# Nanobody design against Corynebacterium callunae methylated-DNA--protein-cysteine methyltransferase

Target sequence: MEELDFMVLSLVDAIPPGRVATYGDIAALAGTGPRQVGRIMAEKGQLSNWWRVVRFDGGSQVAAAAKLKWESEGIAHSTGRNPKVRMQSHRLSETELLSLSVY

Starting nanobody, numbered sequentially like the target: QVQLVESGGGLVQPGGSLRLSCAASGSISGILLMGWYRQAPGEQRESVASMFSVGRIRYADSVKGRFTISRDNAKNTVALQMNSLKPEDTAVYYCHARIRRGFRLVDYWGQGTQVTVSS

The predicted pose of the binder on its target:
């Protein structure tokens, strides 16, 4: 596993249960771009707590599968066919993002 | 490995200005962010300002509009311009860097520089 891939997956796993971050949030912490985080999550995301990473608006390419995980962790989301996480309630603040680490 | 050296602290009157500087040296490839924390006596250390290598900048609400973080890429130096200083800004200010070392994130801290804002 390449160092960047490991770093991204490890940062995703550091997100506390019930909370989410955006692709851009993880990218900033890992020193890369959101598109690269998206590629890593598409290829290897199943090795991580992948439902805790969402688009800026709270959406997910795999929202139906993610919804099951969101519900198990009390992550509020919109109703309907394309549910979106209630980001104001669940997105890590900037201070909380800075506290994430990989040891 | 990595040394962080702060400078620019001192005593200043309320409403005054100071500029802190921090230079990183040693094995400095892989810096993901640099920034400033502060700690007053009896308080927890708090983040003041951070600059990510990807260009994202963050300030604590208490300093927004008064403090400006900037970077000199050629020297791996970050500065904190502190304007409109208040007595509550009195603290030891620490330079912080987070660096990716292979599969780990490692945090480095400077020794701290005292800033005192008093009449």
């Amino acid at each position: 596993m390449e160092e960047l891939d490991f770093m991204v997956l490890s940062l995703v796993d550091a997100i506390p249960p019930g909370r989410v971050a955006t692709y851009g949030d993880i990218a900033a912490l890992a020193g890369t771009g959101p598109r690269q985080v998206g590629r890593i999550m598409a290829e290897k995301g199943q090795l991580s707590n992948w439902w805790r990473v969402v688009r800026f608006d709270g959406g997910s390419q795999v929202a139906a599968a993610a919804k099951l995980k969101w519900e198990s962790e009390g992550i509020a989301h919109s109703t309907g066919r394309n549910p979106k996480v209630r980001m104001q309630s669940h997105r890590l603040s900037e201070t909380e993002l800075l506290s994430l680490s990989v040891y | 490995q990595v040394q962080l050296v702060e400078s620019g602290g001192g005593l200043v009157q309320p409403g005054g200005s100071l500029r802190l500087s921090c230079a990183a040296s040693g094995s400095i490839s892989g810096i993901l962010l640099m920034g400033w924390y502060r700690q007053a006596p009896g308080e927890q250390r708090e983040s003041v300002a951070s600059m990510f290598s990807v260009g994202r900048i963050r300030y604590a609400d208490s300093v927004k509009g008064r403090f400006t973080i900037s970077r000199d890429n050629a020297k791996n130096t970050v500065a904190l311009q502190m304007n409109s200083l208040k007595p509550e800004d009195t603290a030891v200010y620490y330079c912080h860097a987070r660096i990716r070392r292979g599969f780990r994130l490692v945090d480095y801290w400077g020794q701290g520089t005292q800033v005192t804002v008093s009449s």

All structures and binding effects here were computed; none were measured.

## G102N+D107T

The binder's CDR3 residues Gly102 and Asp107 lay at the edge of the interface, the first near target Glu3 and Met7, the second near Ser101. Relative to the starting design, the first incumbent, G102N+D107T was predicted to strongly disfavor complex formation. No reliable pose emerged, which such faint contacts did not explain.

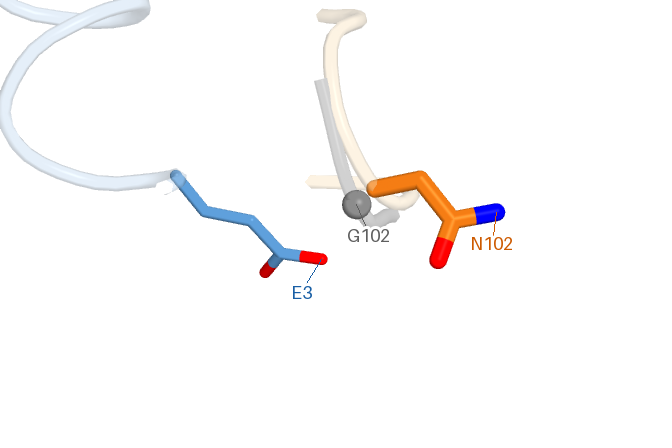
G102N near Glu3, with the old side chain gray, the new one orange and target residues blue, as in all close-ups. These views use one predicted model apiece and draw its polar contacts as dashes; a bond that most other predictions lack is treated as absent in the text.

## L105E

Binder Leu105, in CDR3, rested against target Met7, Ser101 and Val102, with a backbone-to-backbone hydrogen bond to Val102. Predicted affinity following L105E fell far below the incumbent's. The candidate had no dependable pose, probably because a carboxylate is costly to bury among nonpolar side chains.

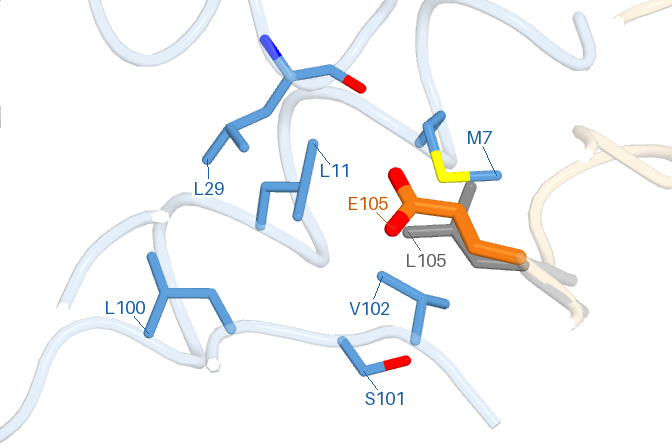
L105E beside target Met7, Leu11 and Val102.

## L32F+L105H

This candidate changed the same leucine along with CDR1 Leu32, which grazed target Leu29, Ala30 and Gly31. Once L32F+L105H was introduced, the nanobody became a much weaker predicted binder. Its placement was uncertain. Polar histidine may have suited the greasy patch poorly, though phenylalanine could also have contributed.

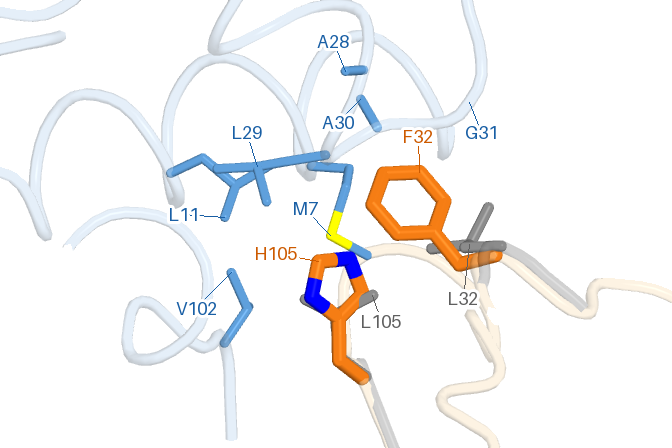
L32F+L105H with target Met7, Leu29, Ala30 and Val102.

## R100T

In CDR3, Arg100 formed a salt bridge with target Glu3 and lay against Met7. With R100T, modelled binding weakened sharply. No convincing complex formed, perhaps because threonine gave up both contacts with nothing to compensate.

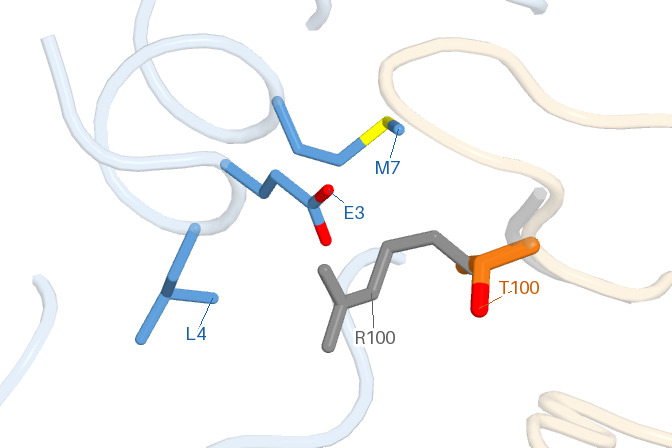
R100T near target Glu3 and Met7.

## R56M+R98N

CDR2 Arg56 paired with target Asp25 and Glu94, touched Ala28 and sat near the like-charged Arg91. CDR3 Arg98 hydrogen-bonded to the backbone of target Leu100. Relative to the incumbent, R56M+R98N heavily disfavored the predicted complex. The pose was unresolved, and losing either arginine's polar contacts could have been responsible.

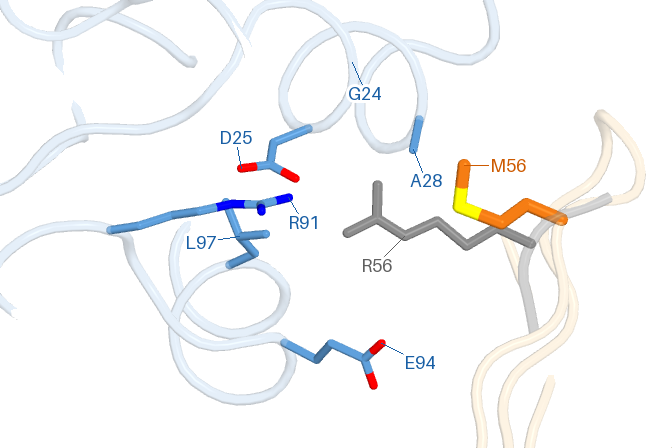
R56M near target Asp25, Arg91 and Glu94.

## F52M

The ring of CDR2 Phe52 lay against target Ala28 and Leu98. Computed affinity following F52M dropped steeply. No trustworthy pose was found, suggesting that a flexible hydrophobic chain could not substitute for a flat ring.

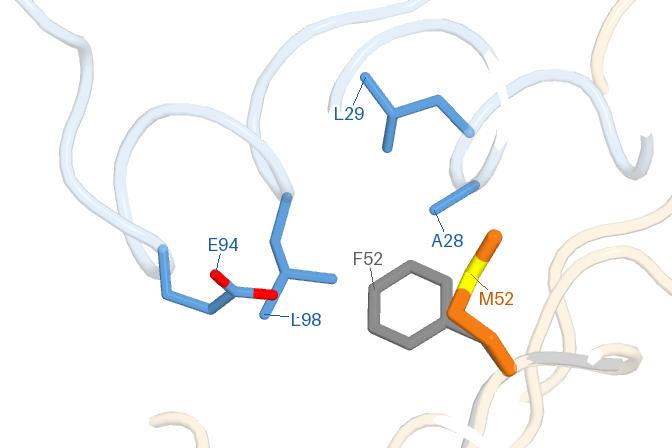
F52M beside target Ala28 and Leu98.

## L105T

This replacement returned to binder Leu105, nestled against target Met7 and Val102. Once L105T was introduced, the design became a far weaker binder in the prediction. It had no settled pose. Shorter, more polar threonine presumably covered the patch poorly, making leucine's hydrophobic bulk a likely explanation for all the results here.

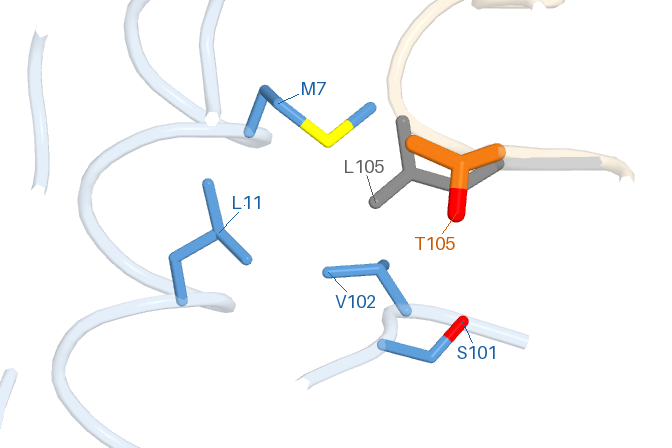
L105T with target Met7, Ser101 and Val102.

## R98K

Binder Arg98 had been hydrogen-bonding to the target's Leu100 backbone. With R98K, predicted binding improved, and this candidate became the incumbent. Lysine kept that bond, added one to the backbone of target Leu98 and leaned on Leu29. Binder Ser50 also met target Leu98, while binder Arg56 left Ala28. The compact ammonium group probably fitted among the backbone carbonyls better than guanidinium had.

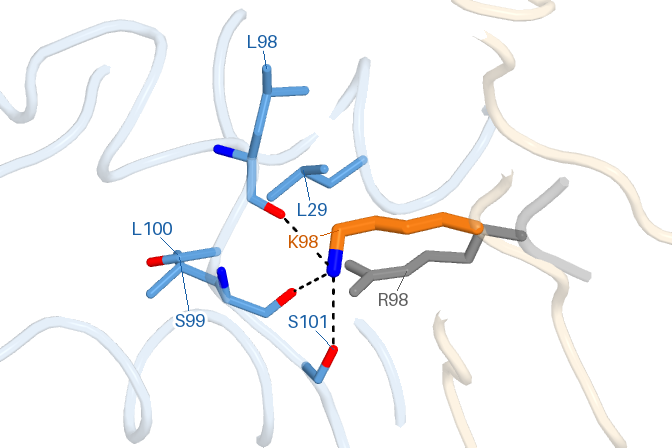
R98K with target Leu29, Leu98 and Leu100.

## R56K

Binder Arg56 still bridged target Asp25 and Glu94, close to Arg91. Relative to the new incumbent, R56K was computed to disfavor complex formation. Lysine only brushed target Gly24 and Ala28, and binder Ser50 lost its contact with target Leu98, although binder Arg58 picked up Asp25. Charge alone seemed insufficient: spanning both acids probably took arginine's reach and broad head.

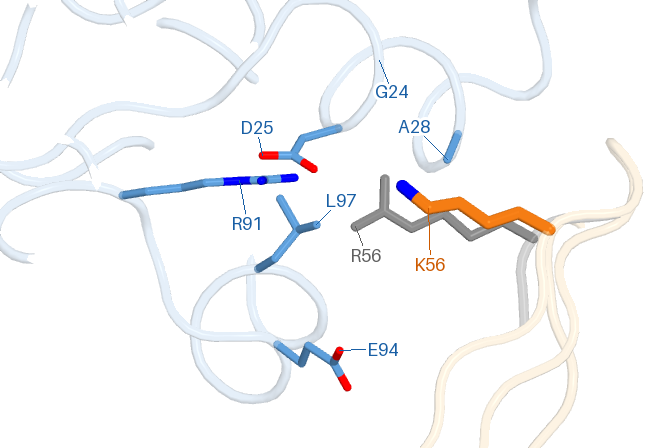
R56K near target Gly24, Asp25, Ala28 and Glu94.

## L33F+K98R

CDR1 Leu33 touched target Leu98, while binder Lys98 contacted target Leu29 and the Leu98 and Leu100 backbones. Predicted affinity following L33F+K98R decreased greatly. Phenylalanine maintained the Leu98 contact, but arginine retained only the Leu100 bond. Binder Arg56 gained contacts with Gly24 and Ala28, whereas binder Arg104 lost target Tyr103 and Leu105 lost its backbone bond to Val102. Undoing R98K likely hurt, and the larger ring may have shifted the fit further.

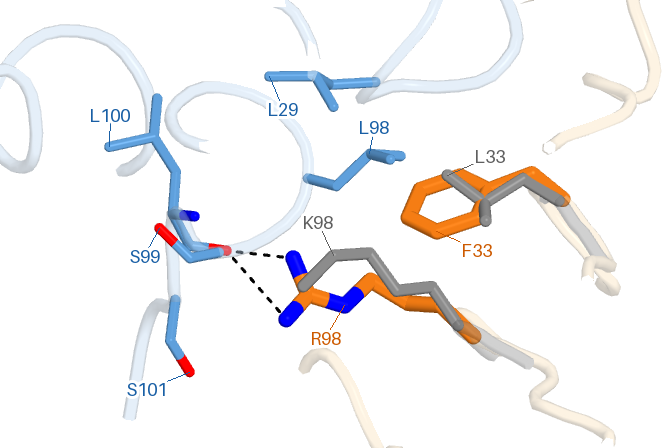
L33F+K98R with target Leu29, Leu98 and Leu100.

## S50I+D107N

CDR2 Ser50 sat against target Leu98, and binder Asp107 skimmed Ser101. Once S50I+D107N was introduced, the nanobody became a much weaker modelled binder. Isoleucine still touched Leu98, but asparagine found no stable partner. Binder Leu33 lost its hold on target Leu98, and the hydrogen bonds from binder Lys98 to Leu100 and from Leu105 to Val102 disappeared. Crowding by isoleucine or loss of aspartate's charge could have been the cause.

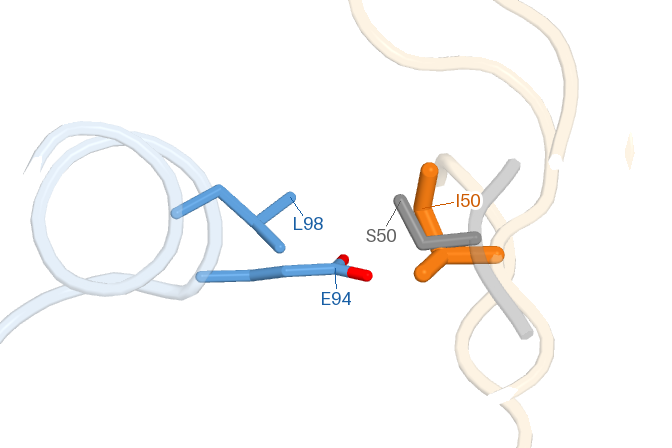
S50I beside target Glu94 and Leu98.

## D107R

Here binder Asp107, only lightly touching target Ser101, was replaced alone. With D107R, computed binding weakened drastically. There was no reliable pose. The original contact explained little, though another positive charge may have unsettled an already basic CDR3.

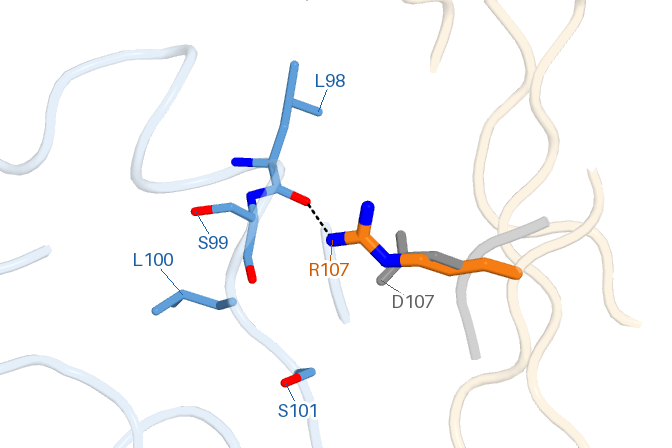
D107R near target Leu100 and Ser101.

## S53Q+D107I

CDR2 Ser53 just reached target Gly31, as binder Asp107 did Ser101. Relative to the incumbent, S53Q+D107I was predicted to strongly disfavor the complex. The pose was uncertain. Every candidate lacking Asp107 had fared badly, hinting that the acid mattered, but glutamine's share could not be separated.

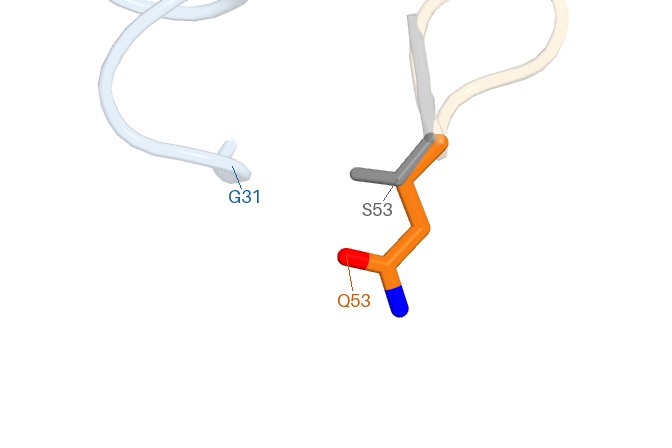
S53Q near target Gly31.

## F103I

CDR3 Phe103 covered Glu3 and Phe6 on the target's first helix. Modelled affinity following F103I decreased. Isoleucine touched the same pair, while binder Arg58 gained a hydrogen bond to target Thr95 and Arg100 reached Leu4. These contacts did not explain the decline, though an aromatic ring may have matched Phe6 better.

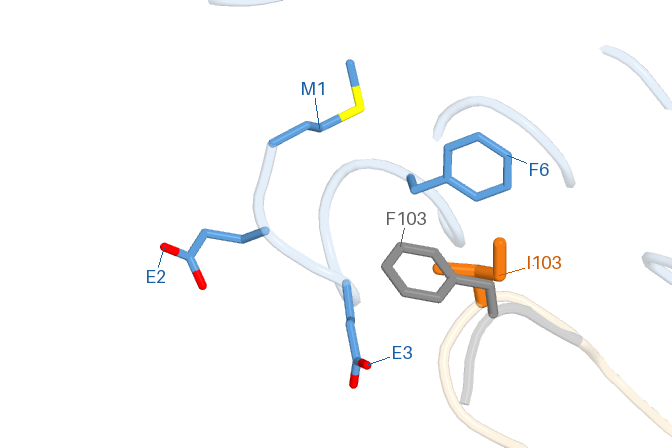
F103I with target Glu3 and Phe6.

## F52I

Binder Phe52 still rested on target Ala28 and Leu98. Once F52I was introduced, the design became a far weaker predicted binder. As with methionine, no credible pose appeared, again suggesting a need for a ring.

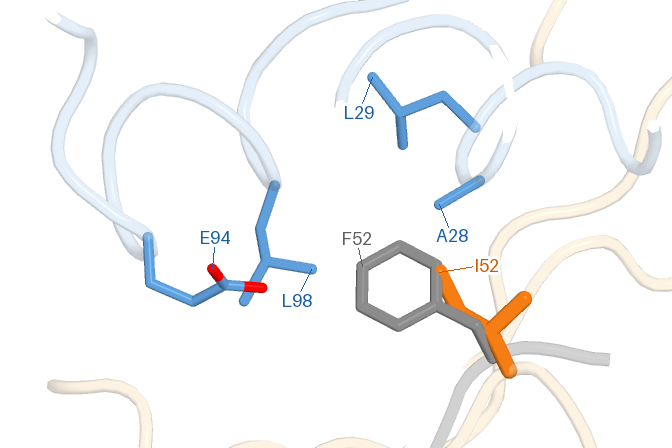
F52I beside target Ala28 and Leu98.

## R100W

Binder Arg100 touched target Met7 and held Glu3 through packing, a salt bridge and a backbone hydrogen bond. With R100W, predicted binding weakened greatly. Tryptophan contacted target Met7, Leu11 and Val102 and bonded to the Leu29 backbone, and binder Leu32 gained Leu29. However, binder Lys98 lost Leu29 and Leu105 lost Met7, so the bulky indole apparently displaced useful neighbors.

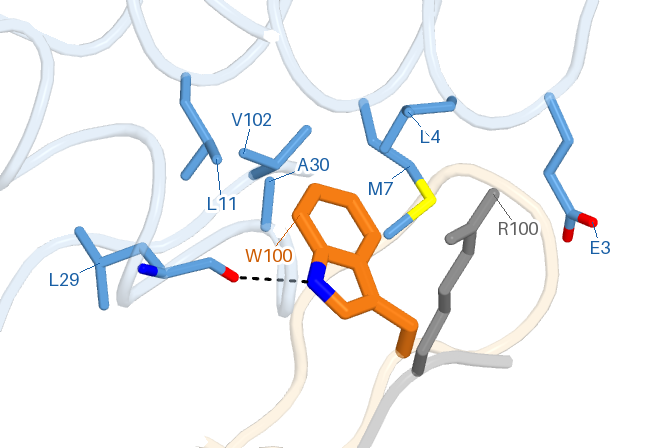
R100W with target Met7, Leu11, Leu29 and Val102.

## L32V

In the incumbent, binder Leu32 pressed against target Ala30. By comparison, L32V was computed to favor complex formation, and it was carried forward. Valine only skirted target Ala28 through Gly31, while binder Arg100 gained a hydrogen bond to the Ala30 backbone. The smaller side chain may have made room for it.

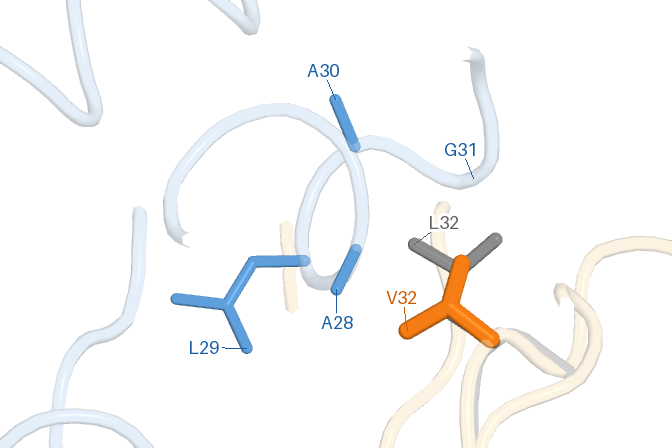
L32V near target Ala28, Leu29, Ala30 and Gly31.

## F52Y+R100N

Binder Phe52 contacted target Ala28 and Leu98, while binder Arg100 now touched Met7 and bonded to the Ala30 backbone. Predicted affinity following F52Y+R100N increased, making this the incumbent. Tyrosine kept Ala28 and traded Leu98 for packing and a hydrogen bond with Glu94; asparagine scarcely reached Met7 and Ala30. Binder Ser50 also bonded to Glu94, and framework Tyr37 met target Leu98, though binder Arg58 approached the like-charged Arg91. A ring bearing a hydroxyl plausibly helped, but neither replacement was tested alone.

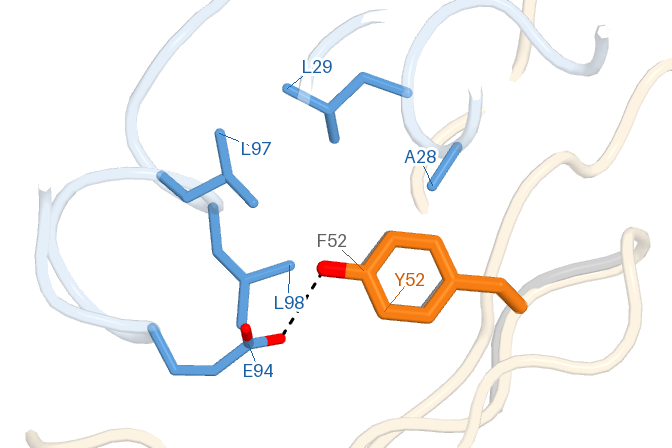
F52Y with target Ala28, Glu94 and Leu98.

## K98T

Binder Lys98 now lay against target Leu29 and Leu98, hydrogen-bonding to Ser101 and the Leu98 and Leu100 backbones. Once K98T was introduced, the nanobody became a much weaker binder in the model. No dependable pose remained, probably because threonine was too short to reach those partners.

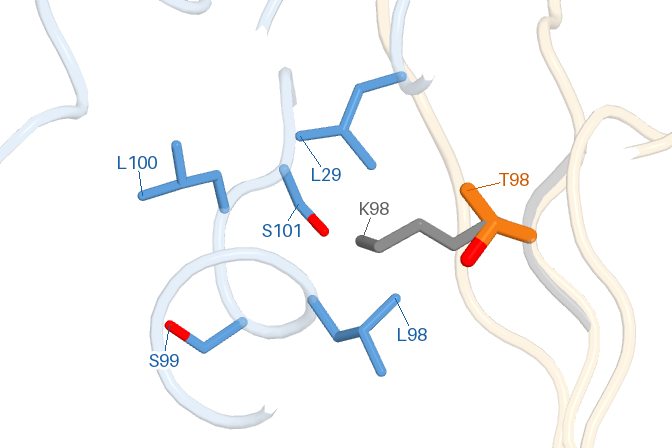
K98T near target Leu29, Leu98, Leu100 and Ser101.

## The final design and what the target wants

The best design carried L32V+F52Y+R98K+R100N. It had a confidently modelled interface and was predicted to bind far better than the start.

Final sequence: QVQLVESGGGLVQPGGSLRLSCAASGSISGIVLMGWYRQAPGEQRESVASMYSVGRIRYADSVKGRFTISRDNAKNTVALQMNSLKPEDTAVYYCHAKINRGFRLVDYWGQGTQVTVSS

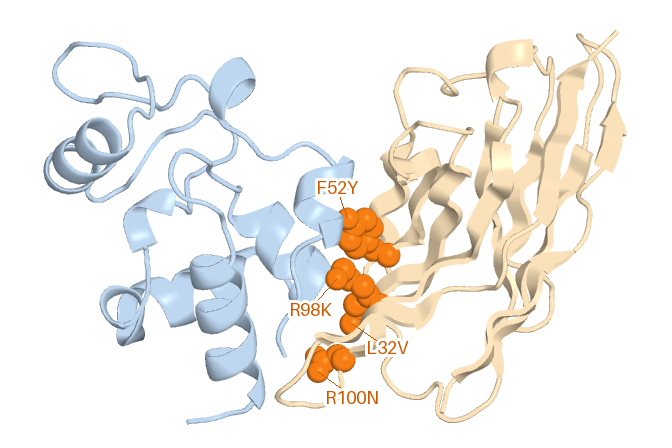
The final complex, with the target pale blue, the binder pale orange and side chains differing from the start as orange spheres.

In CDR3, the predictions favored lysine at binder position 98, long and slim enough to reach the backbone of target Leu98 and Leu100. They favored leucine at 105, covering target Met7, Leu11 and Val102, and phenylalanine at 103, against Phe6. Binder Asp107, which finally hydrogen-bonded to target Ser101, appeared worth keeping.

In CDR2, they favored an aromatic ring at 52 over target Ala28, and arginine at 56 to span Asp25 and Glu94. Binder Tyr52 and Ser50 added hydrogen bonds to Glu94, while Leu33 and Tyr37 covered target Leu98. In CDR1, valine did better than leucine at 32.

The predictions argued against polar residues at binder position 105, nonaromatic ones at 52 or 103, short ones at 98, lysine at 56 and arginine at 107. Position 100 seemed to depend on context: threonine and tryptophan fared badly, yet the final design carried asparagine and needed no salt bridge to target Glu3.